# A minibinder against a Mesorhizobium DUF6894 domain-containing protein

The starting design is an 89-residue minibinder that lays its first strand alongside a strand of the target, a DUF6894 domain-containing protein from Mesorhizobium.

Target: MQRFYFDVYDSDGPETDTEGQLLETPERARTEALRILHDIAHDEMPDVNLVTITVKIRTDGDRQIFEASLTLTSDWSR

Starting design: SKKKRSYKLPVEDFDYEDGPFSLLEVFLRIDNNKEIFEKVKKLLKEVKENSEEQKNLKIEFEEKENEYIIKAKLTSEVVLEILKILLGN

Predicted structure:
Amino acid sequence: MQRFYFDVYDSDGPETDTEGQLLETPERARTEALRILHDIAHDEMPDVNLVTITVKIRTDGDRQIFEASLTLTSDWSR
Amino acid sequence: SKKKRSYKLPVEDFDYEDGPFSLLEVFLRIDNNKEIFEKVKKLLKEVKENSEEQKNLKIEFEEKENEYIIKAKLTSEVVLEILKILLGN
Repeated sequence: MQRFYFDVYDSDGPETDTEGQLLETPERARTEALRILHDIAHDEMPDVNLVTITVKIRTDGDRQIFEASLTLTSDWSR
Repeated sequence: SKKKRSYKLPVEDFDYEDGPFSLLEVFLRIDNNKEIFEKVKKLLKEVKENSEEQKNLKIEFEEKENEYIIKAKLTSEVVLEILKILLGN
């Protein structure tokens, strides 16, 4: 078991994870980060002009081990 | 709360044609994980092969030292399916 911290960056600004989650492996932490990315993208898609969503995984000692970012742009004006 | 199993309507969720929906310009960057990158590449190849409208999609794959980048125009449906595959379904 290791504690992983999931920082989220979207158009509303950064949200730093101070609580973290105990997970067995870095692979499970990456799955959780992608789940967070999916949930945010799903909620924001109805009104997308431009959205950039980034999720970062940190471990104890402030070490980043993973980052994924998704930028969505609508071709549709307005 | 009811769990949406993709098995009931996997093709409809994947293949529905929404005439008024727009294509999203997608820029996906993944640090240091070739396995995830290869899964996304496989999905995007399947999307191109299974859709006449998306047959000519321009999809760009870039490998850098420690990151993998995908740039494409995709429907929101395909974007969500990519993320779902990365979750291990």

Binder Glu25, Phe27, Arg29 and Asp31 make backbone hydrogen bonds with target Thr73, Thr71, Ser69 and Glu67, respectively. Alternating with them, binder Leu24, Val26, Leu28 and Ile30 rest on target Met45, Leu72, Leu70 and Phe66. The binder's third helix covers a helical stretch of the target that includes Leu34, His38 and Met45.

All structures and outcomes here are computed by a prediction model, with nothing measured in the lab. Each design is compared with the parent sequence, the best one so far.

## Design 1: leucine 24 to tryptophan

With Trp24, the design is far more likely to bind, by the model, and becomes the parent sequence. Leucine at this strand position meets only target Met45, whereas tryptophan also reaches Asn49, Leu72, Thr73 and Ser74. The pose shifts, bringing binder Asp31 against target Phe66 and drawing binder Leu87 off target Thr31 and Leu34. The broad indole ring probably fills space between the target's helix and strand.

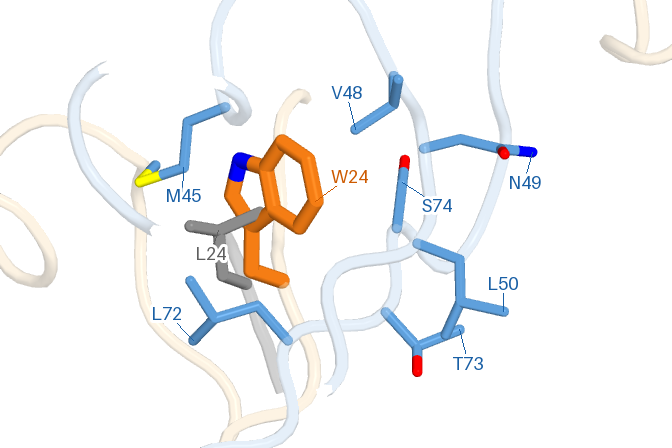
Leucine 24 to tryptophan, with the old side chain gray, the new one orange, and target residues including Met45, Leu72 and Ser74 blue. Throughout, dashed lines are the polar contacts of just the one model drawn; only those that persist from model to model count as bonds in the text.

## Design 2: tyrosine 7 to histidine, glutamate 25 to leucine

The model rates this pair far less likely to bind and cannot place the binder reliably. In the parent sequence, Tyr7 has no lasting target contact, while Glu25 pairs with target Thr73 through its backbone. Leucine could make the same bond, so the contacts leave the loss unexplained.

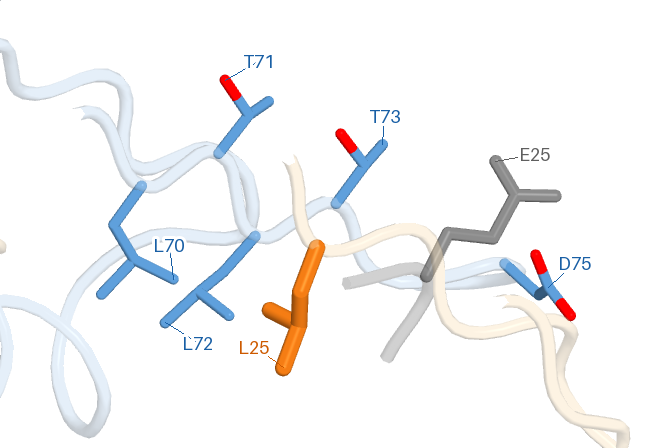
Glutamate 25 to leucine, overlaid on the parent pose near target Thr73 and Asp75.

## Design 3: arginine 29 to proline

Pro29 makes binding far less likely, by the model, and no dependable pose emerges. Arginine forms a salt bridge with target Glu67 and pairs its backbone with target Ser69. Proline lacks an amide hydrogen and restricts the backbone, so it probably disrupts the strand pairing.

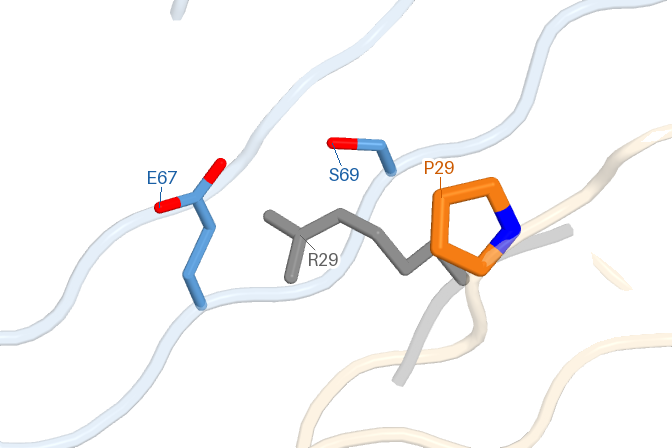
Arginine 29 to proline, overlaid on the parent pose beside target Glu67 and Ser69.

## Design 4: proline 10 to isoleucine, phenylalanine 14 to glutamine, phenylalanine 21 to tyrosine, leucine 87 to tyrosine

Together these mutations are predicted to make binding far less likely, and the pose becomes uncertain. The three loop positions have no regular target contact beforehand, while Leu87, in the third helix, lies against target Arg35 and His38. Either a crowded helix contact or disturbed loops could be responsible.

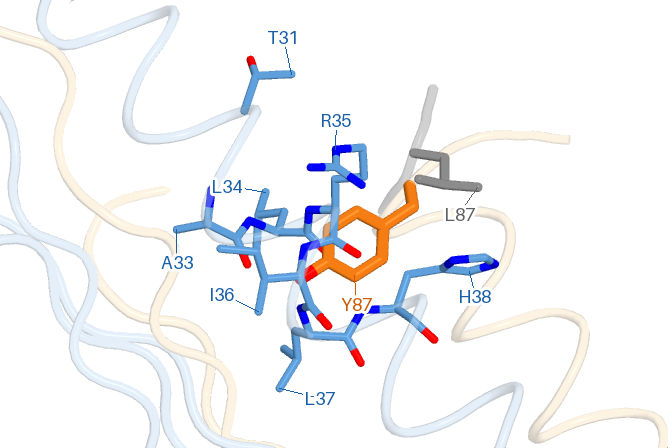
Leucine 87 to tyrosine, overlaid on the parent pose near target Leu34, Arg35 and His38.

## Design 5: lysine 2 to aspartate, isoleucine 36 to tyrosine

This design is far less likely to bind, by the model, which finds no convincing placement. Binder Lys2 has no persistent target partner, and Ile36, in the second helix, only grazes target Leu34. Tyrosine may be too bulky there, though its effect cannot be separated from the charge reversal.

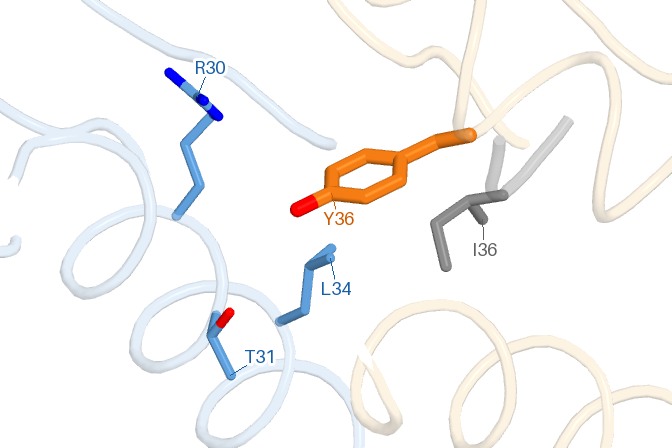
Isoleucine 36 to tyrosine beside target Arg30, Thr31 and Leu34.

## Design 6: lysine 3 to phenylalanine, lysine 4 to tyrosine

By the model, the design with Phe3 and Tyr4 is more likely to bind, and both are carried forward. Neither first-helix position holds a target contact before or after. The benefit may be indirect, perhaps through the binder's own fold.

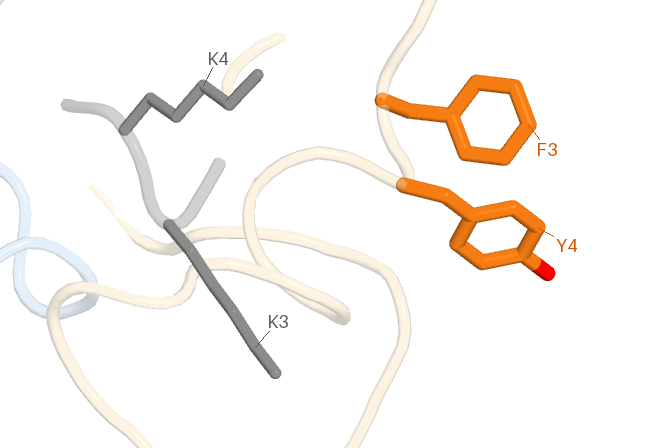
Lysine 3 to phenylalanine and lysine 4 to tyrosine, with the old binder overlaid on the new pose and no target residue nearby.

## Design 7: serine 6 to lysine

Lys6 leaves the design far less likely to bind, by the model. Neither side chain engages the target from this first-helix site, yet the pose moves. Binder Phe14 loses target Trp76, binder Leu83 loses target His42, and binder Asp31 gives up a hydrogen bond to the target's Glu67 backbone. How the mutation causes this is unclear.

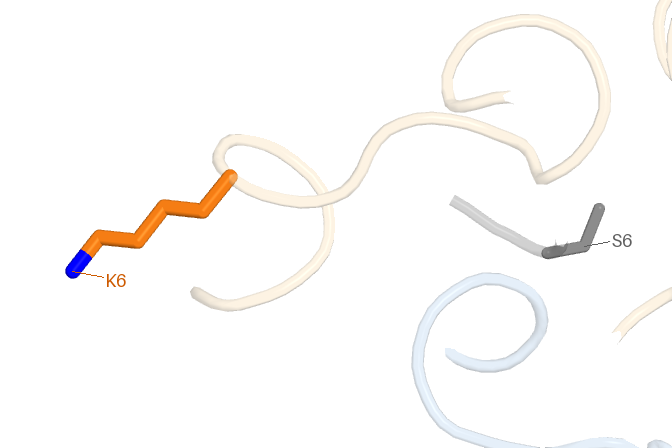
Serine 6 to lysine, with the old binder overlaid on the new pose and no target residue in range.

## Design 8: leucine 23 to isoleucine, phenylalanine 27 to aspartate, asparagine 33 to leucine, leucine 87 to arginine

The model finds this combination more likely to bind, and all four mutations join the parent sequence. Binder Ile23 and Asp27 keep the backbone bonds to target Asp75 and Thr71. In the loop after the strand, Asn33 only brushes target Leu34, but leucine settles against target Arg30, Leu34 and Phe66. Binder Arg87 retains target His38 and loses Arg35, and the salt bridges from binder Arg29 and Lys73 disappear. The added nonpolar contact at Leu33 is a plausible source of the gain, although no design isolates it.

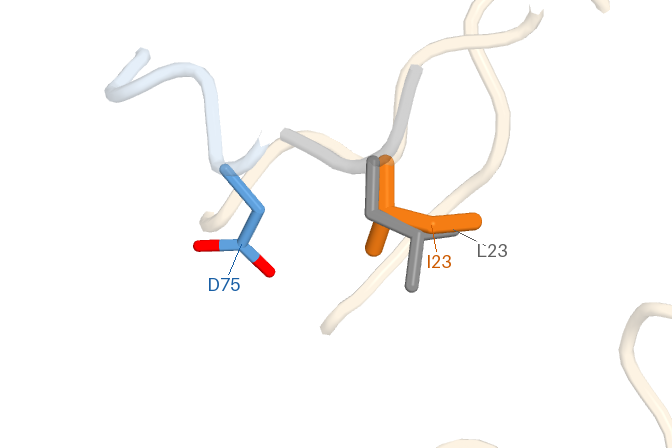
Leucine 23 to isoleucine beside target Asp75.

## Design 9: aspartate 31 to serine

With Ser31, the design is about as likely to bind, by the model, so aspartate stays. Serine preserves the hydrogen bonds to target Glu67 but gives up packing against it and Phe66. Meanwhile, binder Tyr16 gains target Met45 and Pro46. A small polar residue seems sufficient at this end of the strand.

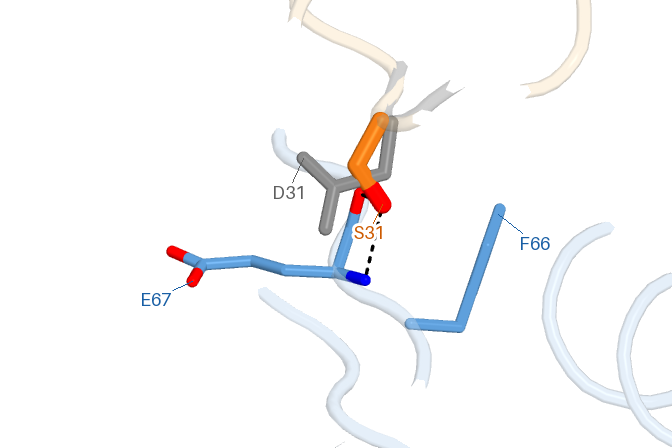
Aspartate 31 to serine beside target Phe66 and Glu67.

## Design 10: tryptophan 24 to asparagine

Binding is far less likely with Asn24, by the model. Asparagine makes a hydrogen bond to target Ser74 but loses the ring's packing across Met45, Leu72, Thr73 and Ser74. A polar bond apparently cannot replace that buried surface.

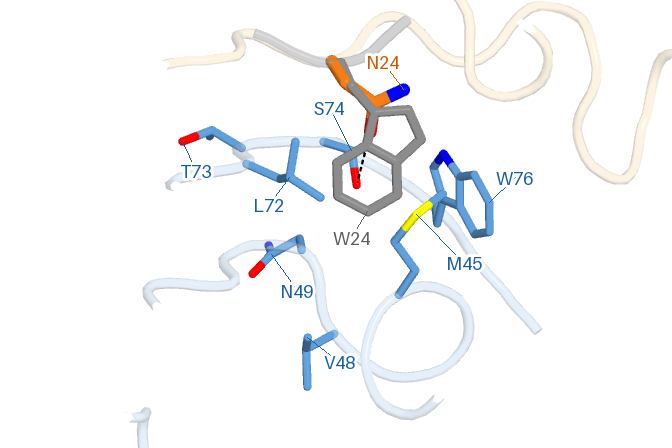
Tryptophan 24 to asparagine among target Met45, Leu72, Thr73 and Ser74.

## Design 11: serine 6 to lysine

On the current parent sequence, Lys6 leaves the modelled likelihood of binding about the same and is not kept. The position again has no stable target contact. The contrast with design 7 suggests that its effect depends on the rest of the sequence.

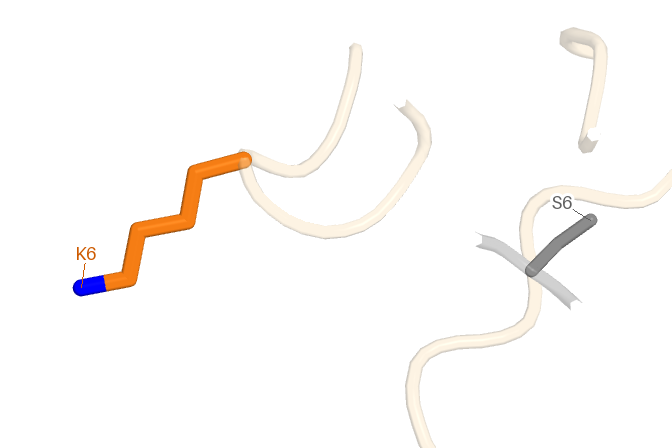
Serine 6 to lysine, with the old binder laid over the new pose and no target residue close by.

## Design 12: isoleucine 23 to proline

The Pro23 design is less likely to bind, by the model. The backbone bond to target Asp75 disappears, leaving only glancing contact with Thr73, Ser74 and Asp75. The penalty is milder than at binder position 29, perhaps because the end of a paired strand frays more harmlessly than its interior.

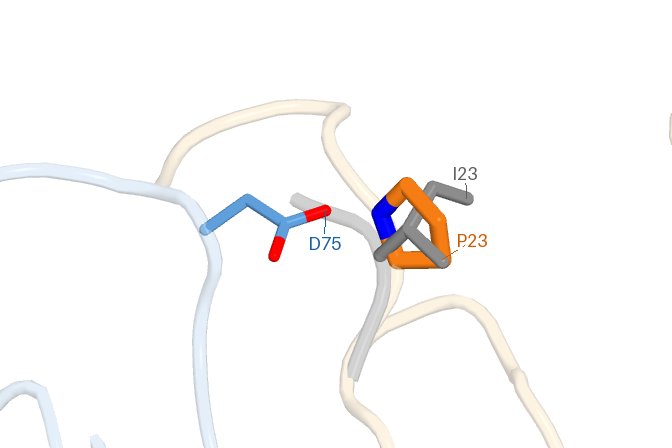
Isoleucine 23 to proline beside target Asp75.

## Design 13: tryptophan 24 to tyrosine, valine 26 to isoleucine, leucine 80 to methionine, leucine 86 to glutamine

The model judges this design far less likely to bind and offers no trustworthy pose. In the parent sequence, Trp24 spans the target's helix and strand, Val26 meets target Leu72, Leu80 skims target His42 and Met45, and Leu86 covers target Leu34. A smaller ring, a larger branched residue and a polar glutamine could each upset the hydrophobic fit, so no single mutation takes the blame.

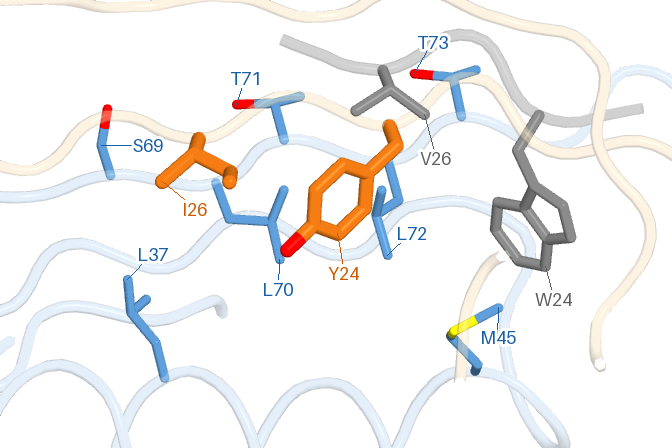
Tryptophan 24 to tyrosine and valine 26 to isoleucine, overlaid on the parent pose near target Met45, Leu70 and Leu72.

## Design 14: tryptophan 24 to leucine, aspartate 27 to phenylalanine

Restoring these two starting residues makes binding less likely, by the model. Binder Leu24 holds target Met45 and Ser74 but loses Leu72 and Thr73, while binder Phe27 keeps the backbone bond to target Thr71. Leucine's shorter reach is the likelier cause, and the return of binder Arg29's salt bridge to target Glu67 does not offset the loss.

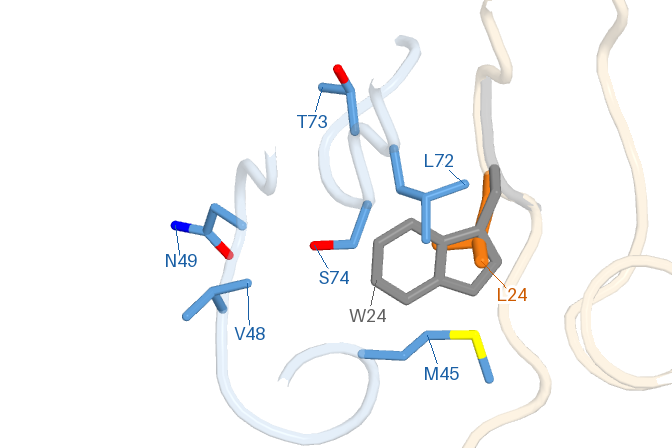
Tryptophan 24 to leucine near target Met45, Leu72 and Ser74.

## Design 15: serine 22 to alanine, glutamate 25 to threonine

Predicted binding is about as likely with this pair, and the parent sequence stands. Binder loop position 22 stays at the fringe, near target Ser74, and Thr25 maintains the pairing with target Thr73. Threonine suits strands, and a backbone bond does not require glutamate's charge.

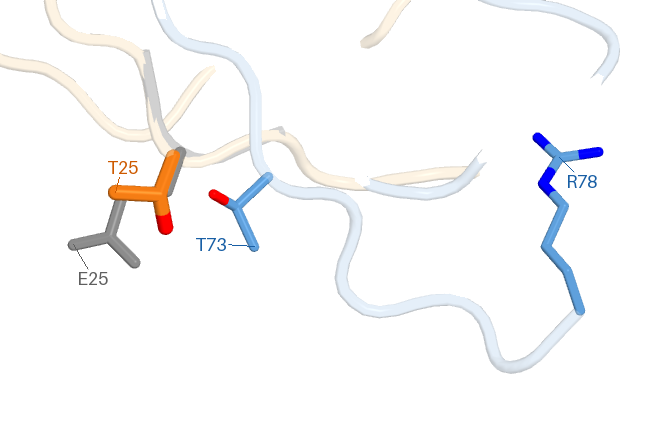
Glutamate 25 to threonine beside target Thr73 and Arg78.

## Design 16: lysine 8 to valine

By the model, Val8 makes binding neither clearly more nor less likely, and it is not adopted. Neither residue has sustained contact with the target from this first-helix position, which fits the neutral result.

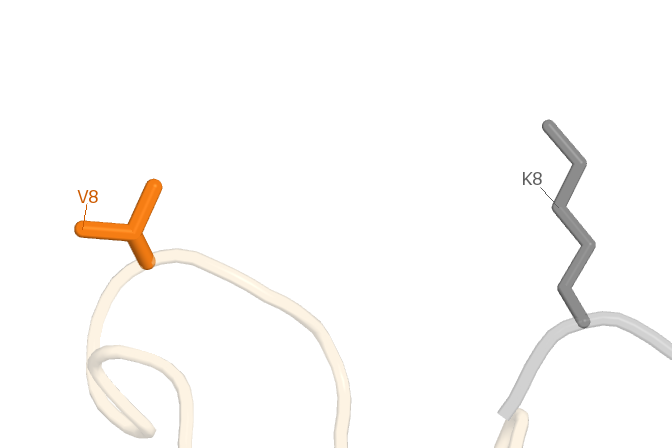
Lysine 8 to valine, with the old binder overlaid on the new pose and no target residue nearby.

## Design 17: valine 11 to proline, tryptophan 24 to phenylalanine, aspartate 27 to glutamate, aspartate 31 to leucine

This combination is less likely to bind, by the model. Binder loop position 11 loses its faint contact with target Met45 and Pro46. Binder Phe24 reaches target Met45 and Ser74 but misses Leu72 and Thr73. Binder Glu27 and Leu31 keep their backbone pairing, though Leu31 loses target Phe66 and the side-chain hydrogen bond to target Glu67. The smaller ring may contribute, but the effects are entangled.

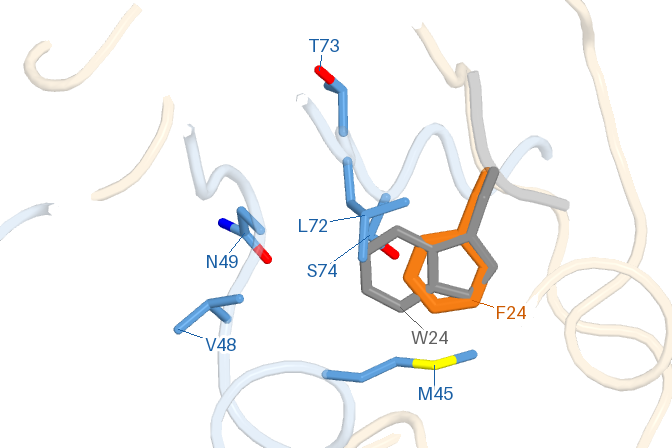
Tryptophan 24 to phenylalanine near target Met45, Leu72 and Ser74.

## Design 18: glutamate 25 to leucine, aspartate 31 to phenylalanine, leucine 33 to lysine, leucine 80 to phenylalanine

With these mutations, the model considers binding far less likely. The pose shifts, although binder Leu25 and Phe31 remain paired with the target strand and Phe80 presses on target His42 and Met45. Phe31 loses target Phe66 and aspartate's side-chain hydrogen bond. Binder Lys33 loses target Leu34 and brings a positive charge close to target Arg30, so repulsion may be part of the cause.

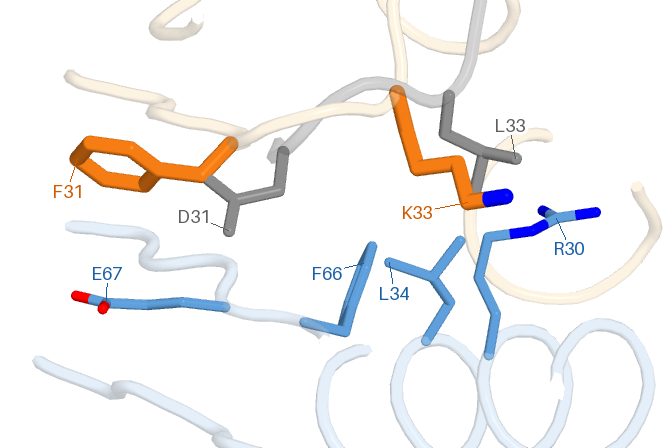
Leucine 33 to lysine and aspartate 31 to phenylalanine near target Arg30, Leu34, Phe66 and Glu67.

## The final design

Design 8 is the best overall and is far more likely to bind than the start, by the model. It carries Phe3, Tyr4, Ile23, Trp24, Asp27, Leu33 and Arg87.

Final sequence: SKFYRSYKLPVEDFDYEDGPFSIWEVDLRIDNLKEIFEKVKKLLKEVKENSEEQKNLKIEFEEKENEYIIKAKLTSEVVLEILKILRGN

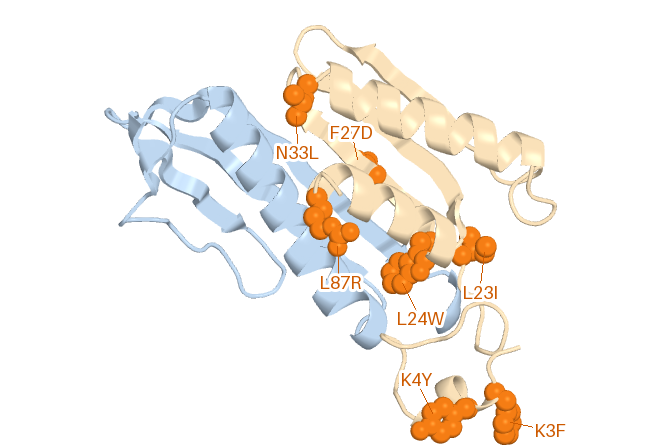
The final complex, with the target pale blue, the binder pale orange and side chains that differ from the start as orange spheres.

## What this target wants

The predictions favor an unbroken binder strand, with positions 23, 25, 27, 29 and 31 pairing along the target from Asp75 to Glu67. Small polar residues are tolerated at 25 and 31, and salt bridges appear dispensable.

The clearest side-chain preference is tryptophan at binder position 24, bridging target Met45 and Leu72 through Ser74. The favored design also keeps nonpolar Val26, Leu28 and Ile30 against the target strand, Leu33 between target Leu34 and Phe66, and Ile36, Val79, Leu83 and Leu86 against the target's helical surface.

The predictions disfavor proline in the paired strand and smaller residues at binder position 24. With less certainty, they also argue against a positive charge near target Arg30 and polar replacements within the hydrophobic contact.